User: The target is an ASCH domain-containing protein.

Target sequence: MRVLAVKPKYAHNIIDGKKTIEVRSRETRIRERIAIYATSPEQKIIGTVEIVASSRCNDDIEYEIYKNEHLAPSEYYKEGKTCFWHLRRHLKFETPISYKPPKGAVVWSNFELPEGE

Starting minibinder: MSEEFEVFERLLERLMKSPPSREELIEFAKELLEEAKRLGFPGFVRNAENLLELVKNAKNVKRYVKALARLIRRVLEEIEEEEEEEEEEEEEQ

Computed backbone of the complex, before any changes:
Amino acid sequence: MRVLAVKPKYAHNIIDGKKTIEVRSRETRIRERIAIYATSPEQKIIGTVEIVASSRCNDDIEYEIYKNEHLAPSEYYKEGKTCFWHLRRHLKFETPISYKPPKGAVVWSNFELPEGE
Amino acid sequence: MSEEFEVFERLLERLMKSPPSREELIEFAKELLEEAKRLGFPGFVRNAENLLELVKNAKNVKRYVKALARLIRRVLEEIEEEEEEEEEEEEEQ
């Protein structure tokens, strides 16, 4: 399963179902269930979510229109670069899984889920 | 096409027919908000609320006309996607 690295606050917002848009600087063609890794200091895989779509954010007006879905600060908007990854069907793990990403894996890595997850 | 689709399609046509004043743009945004509430689109209700607040303080109306038009088009696309999904479910039985 692909693993996406996310800062703890936003990672929990995704897995709690509050954040349904991930803000990134490029679009993605990935359309699958992914694991969410809460970075330092947590360093745990906390759940899974499905990427269902990707779109460009056309301007700062659109960024603000979708603020309740992305839950990211206004200063994260970058003209001409900001994209929205649309997330659905969050699943929170009862027990977060300790994980160390491979060296050089900044955004994406791979992890095999234990049975029962 | 559904009655829901026609409501938002007519709203878009009226918006694009001529450049609105600030007051007219505010009324278009309010109309989008109220129709989204009535027809049960809660995600678009929040989007319309955010847009309405921005329009009330807008200095450049033209950018907000484009933003409203894009939001209405997003609603139309969502209605079409839901209608396609319903047809597929009926055929699969």

Advisor: All structures and outcomes discussed here are computed predictions, with no laboratory measurement behind them.

User: What happens with N50R in the binder's helix 3, plus R70Y and L71P in helix 4?

Advisor: Predicted affinity is far lower, so the starting design remains the baseline. There, N50 hydrogen-bonds to the target's N68 and the backbone of I65, R70 forms salt bridges with target D59 and E62, and L71 grazes target Y66. The variant cannot be placed reliably. A longer side chain at 50, lost charge at 70 or a helix-disrupting proline could each be responsible.

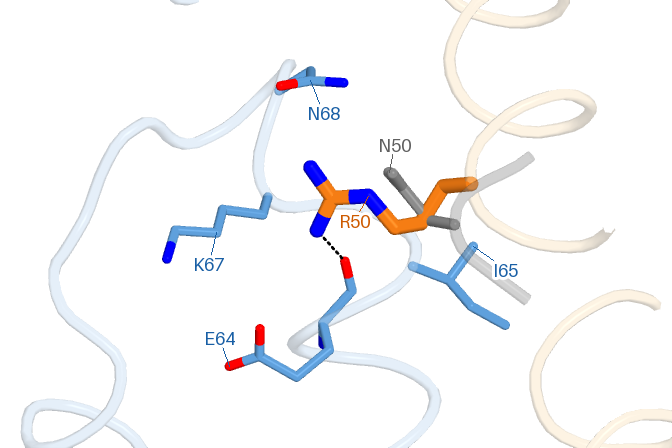
N50R is shown beside target E64, I65, K67 and N68, with the old side chain gray, the new one orange and the target's residues blue. In every panel, a dashed line is a polar contact in that particular model; a bond that most other predictions lack is treated as absent in the text.

User: What about R74H, in helix 4?

Advisor: This is a better predicted binder and becomes the baseline. Arginine only brushes target Y66, whereas histidine packs against it. A compact aromatic ring may suit the tyrosine better than a long, flexible chain, enough to offset the loss of binder N47's hydrogen bond to the target's I65 backbone.

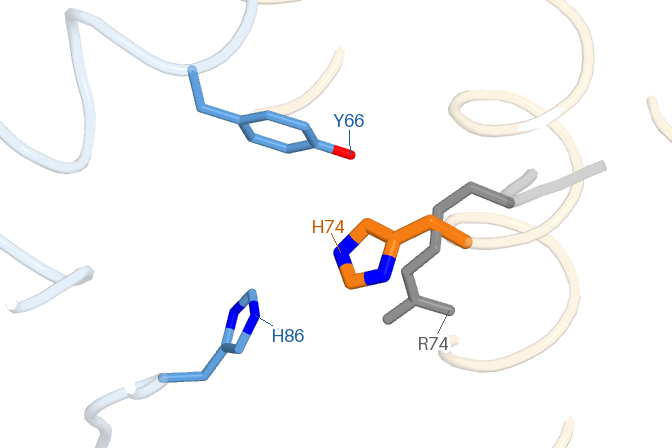
R74H is shown with target Y66 and H86.

User: How do N50Y, L71W and H74M fare together?

Advisor: They bring a large predicted loss and are dropped. In the baseline, N50 makes its hydrogen bonds, L71 rests on target I65 and Y66, and H74 also lies against Y66. No dependable bound structure emerges for the variant. Tyrosine and tryptophan may crowd the target's helix, though the effects cannot be separated.

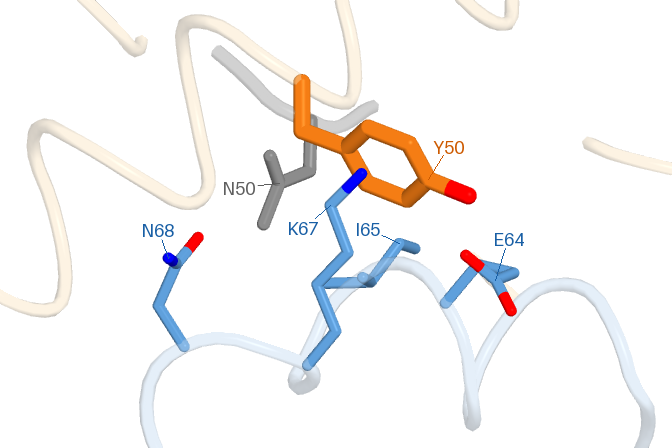
N50Y is shown near target E64, I65, K67 and N68, with the variant overlaid on the earlier design's pose.

User: And G43N in helix 3 with K66P in helix 4?

Advisor: Predicted affinity is about the same, and the baseline stands. Binder G43 has no lasting contact, but N43 packs and hydrogen-bonds with target E69, while H74 gains a hydrogen bond to target Y66. Binder position 66 stays clear of the target as either residue. The proline might cancel a benefit, but the contacts don't settle that.

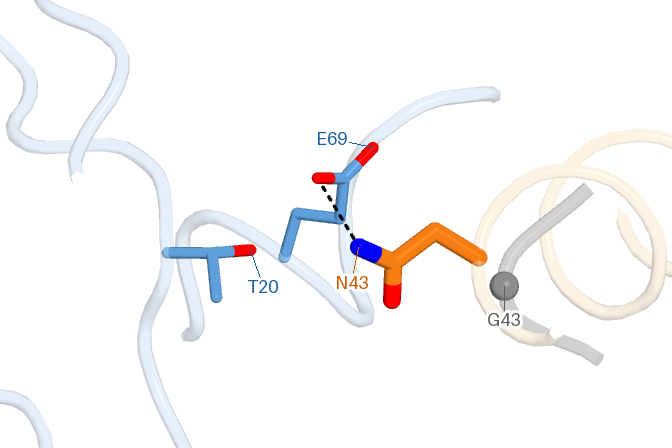
G43N is shown with target T20 and E69.

User: What do L51M in helix 3 and Y64V in helix 4 do?

Advisor: The modelled interface deteriorates, so neither is kept. Methionine packs on target I65 as leucine does, and binder L54 now reaches I65 too. However, Y64 lies against target I61, which valine hardly reaches. Losing that cover over a hydrophobic side chain is the likelier cause.

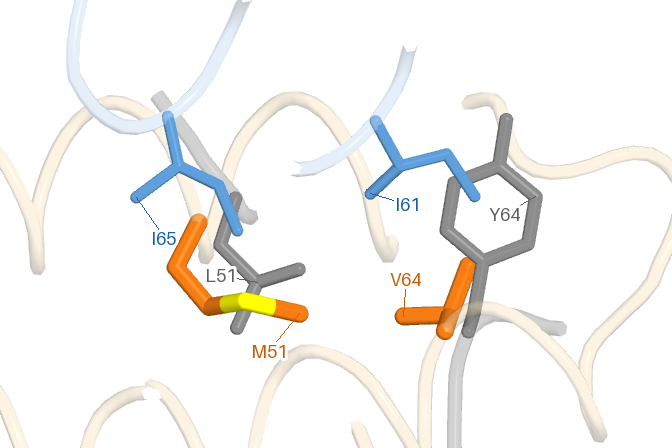
L51M and Y64V are shown with target I61 and I65.

User: What about Y64H?

Advisor: The calculation shows no real preference, leaving Y64 in the baseline. Histidine still packs on target I61, and binder L54 picks up a contact with I61 as binder A67 loses one. A smaller ring seems sufficient here.

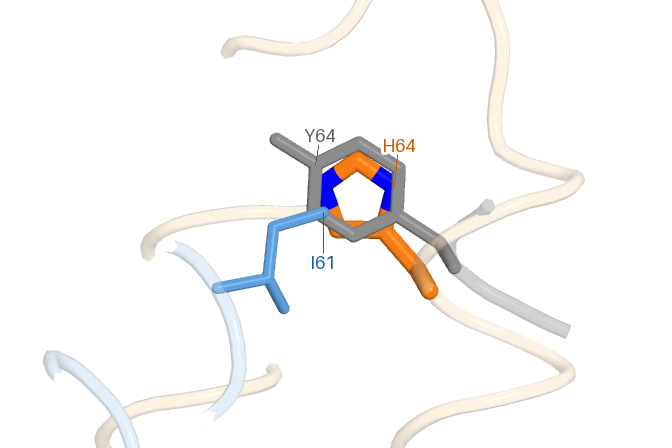
Y64H is shown with target I61.

User: What is the effect of N47S, in helix 3?

Advisor: It makes a far poorer predicted binder and is discarded. N47 packs on target I65 and Y66 and hydrogen-bonds to E69, whereas the serine variant has no trustworthy placement. Serine is polar too, but probably too short to do both jobs. As a lone substitution, it shows that the prediction depends heavily on this position.

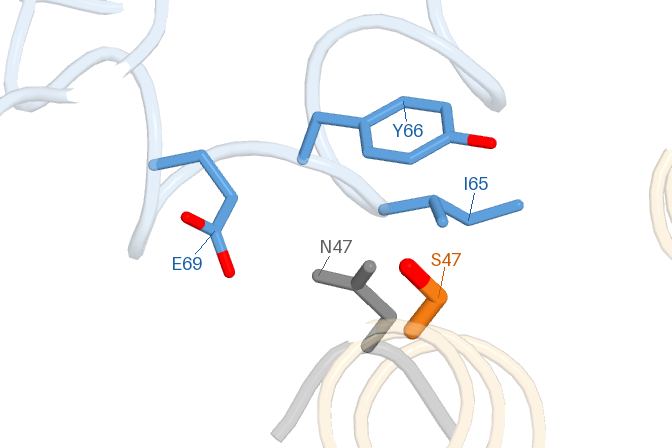
N47S is shown with target I65, Y66 and E69.

User: How about L54V in helix 3 with R63Y in helix 4?

Advisor: The pair is strongly disfavored by the calculation, and the baseline holds. L54 ordinarily rests on target E64, while R63 packs on target I61 and forms salt bridges with D59 and D60. The variant's binding position is uncertain. Tyrosine cannot supply the charge those aspartates attract, and valine has less reach than leucine, so both may contribute.

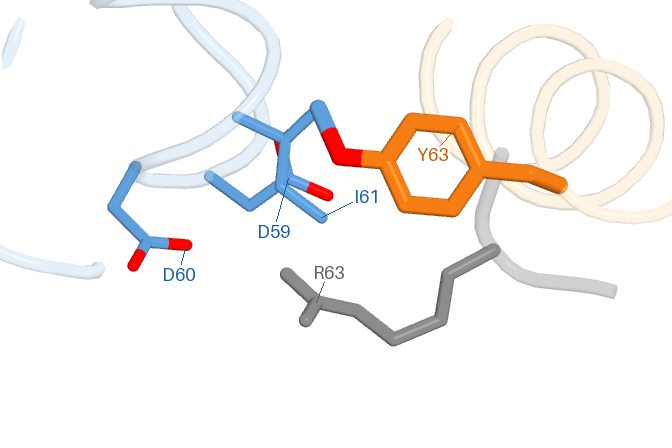
R63Y is shown with target D59, D60 and I61.

User: And N50D with R63N?

Advisor: Predicted affinity falls sharply, so both are set aside, and no reliable complex is modelled. Aspartate resembles N50 in shape but cannot donate a hydrogen bond to the target's I65 backbone. Asparagine at 63 gives up the salt bridges to D59 and D60. Together they also make the binder more negative opposite an acidic stretch, which may add repulsion.

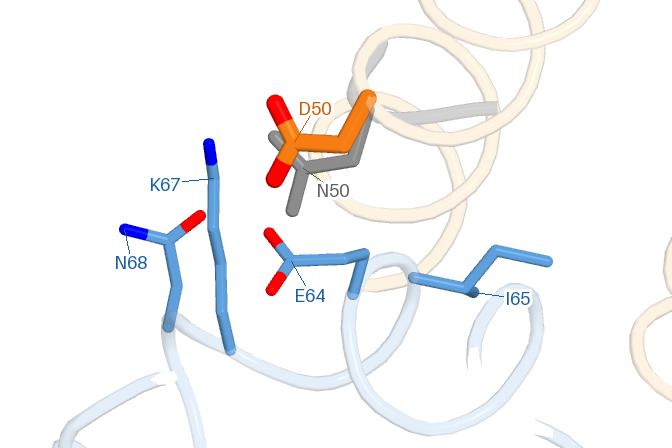
N50D is shown near target E64, I65, K67 and N68, with the variant superimposed on the earlier design's pose.

User: What if L54V is paired with H74F?

Advisor: The modelled interface deteriorates badly, and the baseline is unchanged. The pair alters the residues that pack on target E64 and Y66, respectively, and leaves no convincing bound arrangement. Phenylalanine keeps a ring but lacks histidine's polar nitrogens. That could matter, but so could the valine.

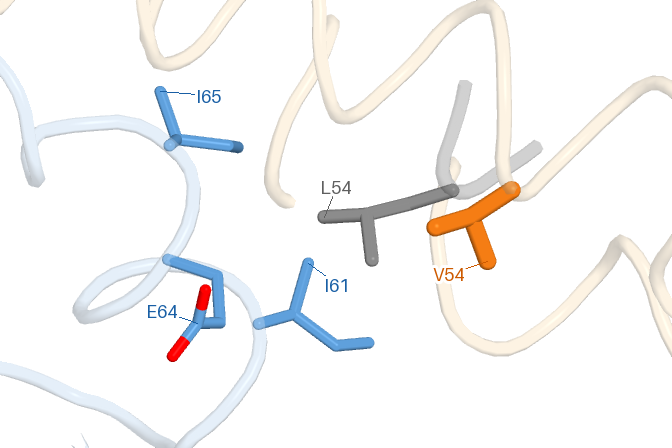
L54V is shown near target I61, E64 and I65, with the variant placed on the earlier design's pose.

User: What comes of R63N, R70S and H74Q, all in helix 4?

Advisor: A large predicted loss, so none carries forward. In the baseline, R63 pairs with the target's aspartates, R70 lies against target N58, and H74 against Y66. The variant cannot be positioned with confidence. Removing two positive charges near an acidic surface, along with the ring at 74, plausibly leaves helix 4 little to hold on with.

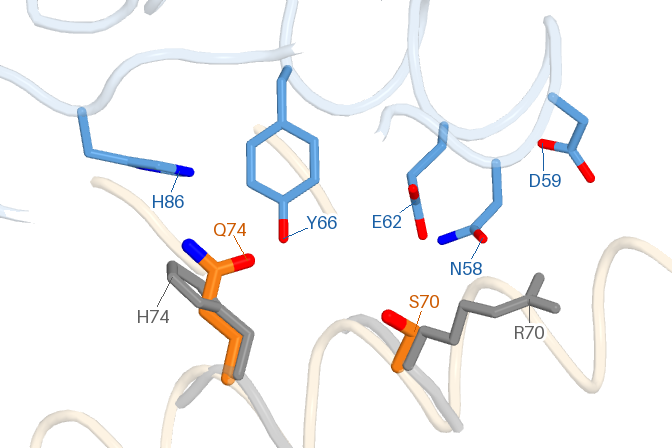
R70S and H74Q are shown near target N58, D59, E62, Y66 and H86, with the variant overlaid on the earlier design's pose.

User: How does the binder do with N50H, L54F and R70Y?

Advisor: It is a much poorer predicted binder, and the baseline stays. Rings replace the asparagine that hydrogen-bonds to target I65 and N68, the leucine on E64 and the arginine on N58. They may fit poorly, but without a credible bound model no particular clash can be identified.

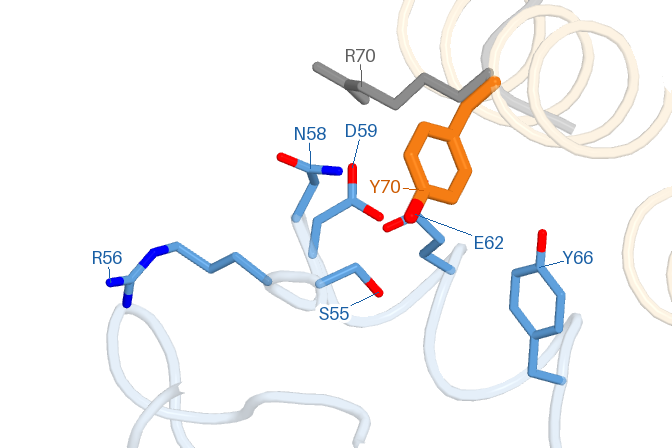
R70Y is shown near target S55, R56, N58, D59, E62 and Y66, with the variant set onto the earlier design's pose.

User: What about E83D, in helix 4?

Advisor: Predicted affinity is essentially unchanged, and the baseline keeps E83. Neither side chain makes sustained contact with the target, and the charge is conserved.

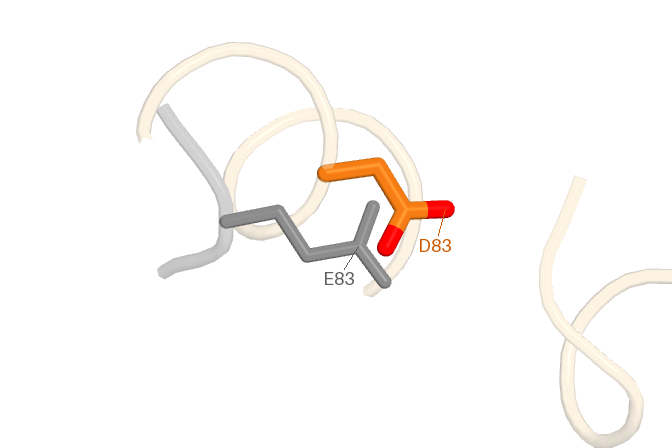
E83D is shown with no target residue near enough to draw.

User: And L51F in helix 3 with E81F in helix 4?

Advisor: The modelled interface improves, making this variant the baseline. F51 packs on target I65 as leucine does, but offers a broader hydrophobic face. E81 has no steady contact, while F81 lightly touches target R89. Better cover of I65, a new nonpolar surface at 81 or the removal of a negative charge could each help.

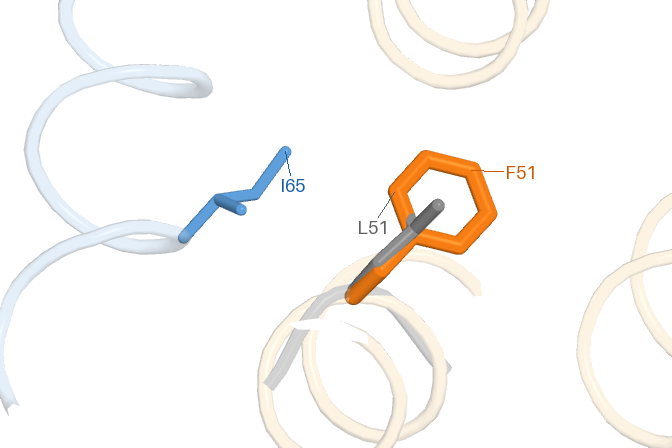
L51F is shown with target I65.

User: What do R63Y and E85D do in helix 4?

Advisor: They are disfavored by the calculation and are not adopted. D85 preserves E85's salt bridge to target R89. Y63, though, loses the salt bridges to target D59 and D60 and only skims I61, while binder N47 stops packing on I65. That points to position 63 as the likelier source of the loss.

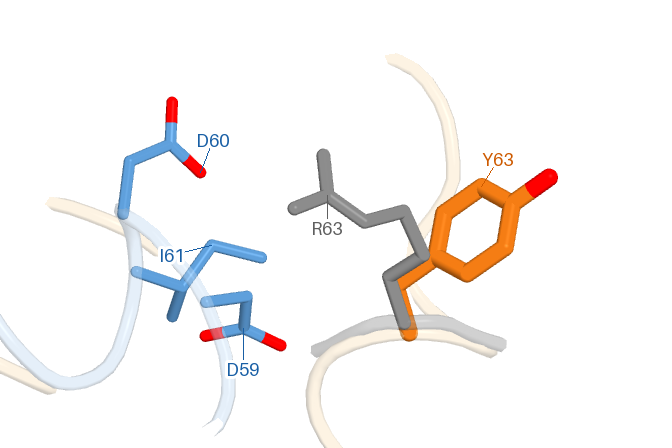
R63Y is shown beside target D59, D60 and I61.

User: How about N50R, R63M and R70E?

Advisor: Predicted affinity is much lower, so the baseline remains, and the variant finds no well-defined position. It replaces N50's hydrogen-bonding amide and removes the charge that pairs R63 with target D59 and D60. R70, which forms a salt bridge with target E62 in this baseline, becomes an acid that would probably repel it.

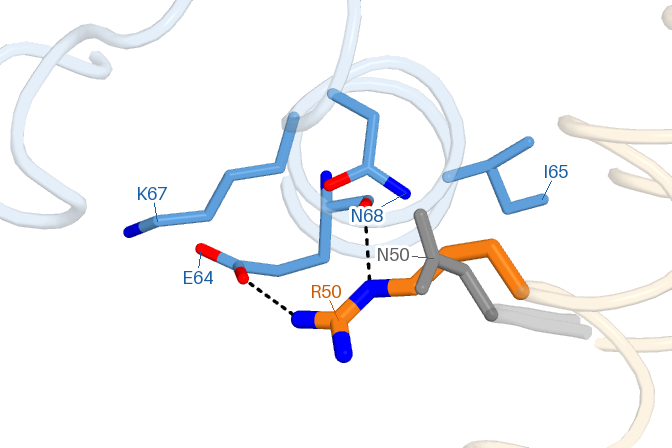
N50R is shown with target E64, I65, K67 and N68.

User: What happens with G43N and R46A in helix 3, plus E89A in helix 4?

Advisor: The result is a predicted gain, and all three join the baseline. Where glycine makes no stable contact, N43 hydrogen-bonds to target T20 and packs on E69. A46 still contacts target N68, as arginine does, and binder position 89 stays off the interface. Binder N47 and L71 both lose their packing on target I65. The new hydrogen bond may help, but G43N with K66P is neutral, so N43 cannot be given sole credit.

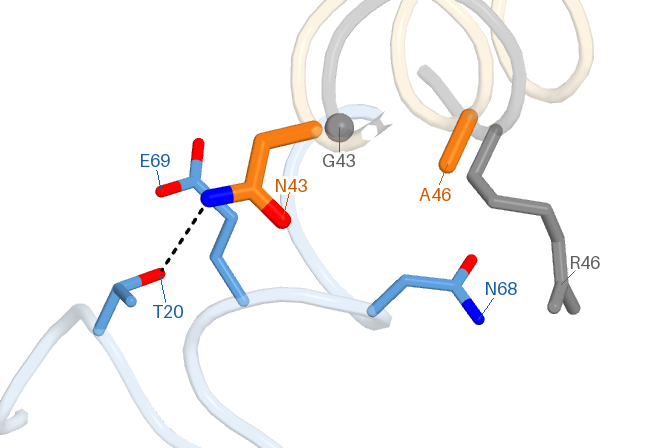
G43N and R46A are shown with target T20, N68 and E69.

User: What about E4A, in helix 1?

Advisor: The calculation rates it about level with the baseline, which keeps E4. Neither residue engages the target. Binder N47 regains its packing on target I65, with no evident benefit.

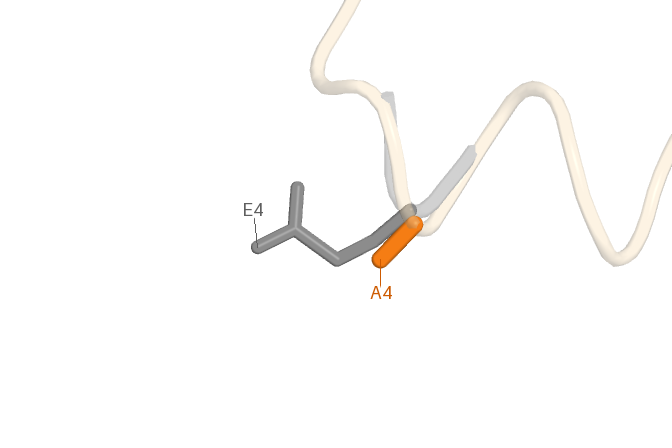
E4A is shown with no target residue within drawing range.

User: And L54V with A67V in helix 4?

Advisor: This is a poorer predicted binder, so the baseline is retained. V54 packs on target I65 in place of leucine's contact with E64. Binder A67 only grazes target I61, E62 and I65, while V67 packs on I61. R70 also gains a salt bridge to target D59, and H74 a hydrogen bond to Y66, so the contacts don't readily explain the loss. Valine's weak preference for helices may play a part.

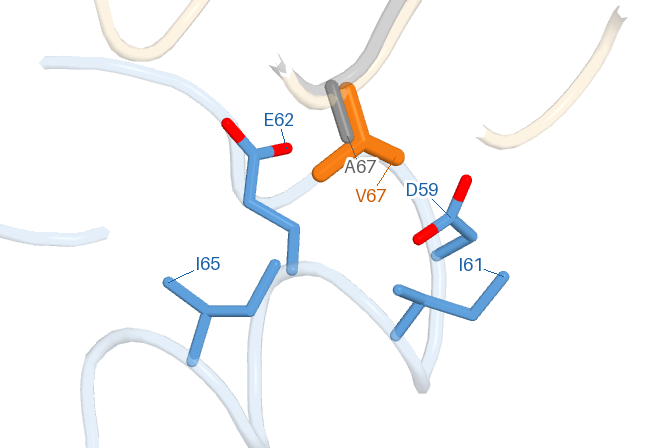
A67V is shown with target D59, I61, E62 and I65.

User: Which design is best overall?

Advisor: The current baseline, carrying G43N, R46A, L51F, R74H, E81F and E89A. It is a far better predicted binder than the starting design, and its interface is modelled with confidence.

Final sequence: MSEEFEVFERLLERLMKSPPSREELIEFAKELLEEAKRLGFPNFVANAENFLELVKNAKNVKRYVKALARLIRHVLEEIEFEEEEEEEAEEEQ

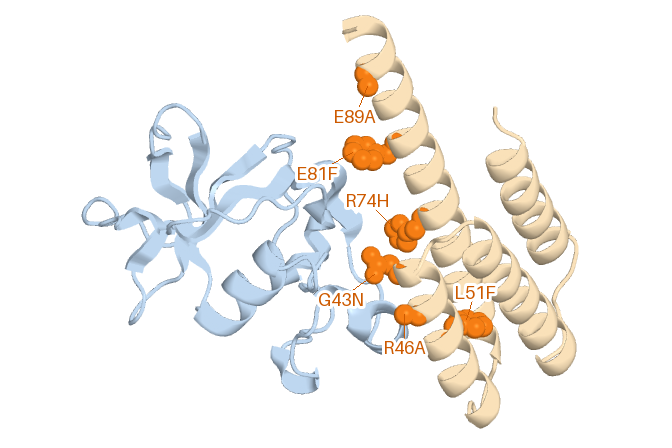
The whole final complex is shown with the target pale blue, the binder pale orange and side chains that differ from the start as orange spheres.

User: What does this target want from a binder?

Advisor: The predictions favor helices 3 and 4 covering the target's helix from D60 to E69, with hydrophobic packing surrounded by polar contacts. Binder F51 covers target I65, a ring at 64 (tyrosine or histidine) covers I61, L54 rests on E64, and L71 and H74 meet Y66. Histidine's advantage over arginine at 74 is the one gain traced to a single substitution.

On helix 3, the calculation prefers asparagine at 47, hydrogen-bonding to target E69, and at 50, hydrogen-bonding to N68 and the I65 backbone. N43 extends this edge to T20, and alanine suffices at 46. On helix 4, it prefers arginines at 63 and 70 opposite the target's acidic D59, D60 and E62. Farther along in the final model, binder E78 and E85 pair with target R88 and R89, and F81 packs on V52 and R88.

The predictions argue against shortening N47 to serine, replacing N50, removing the positive charge at 63 or 70, and putting valine at 54 or 64. Only the N47 warning rests on a lone substitution, so the others are less certain. Modest changes away from the interface, at binder positions 4 and 83, make little predicted difference.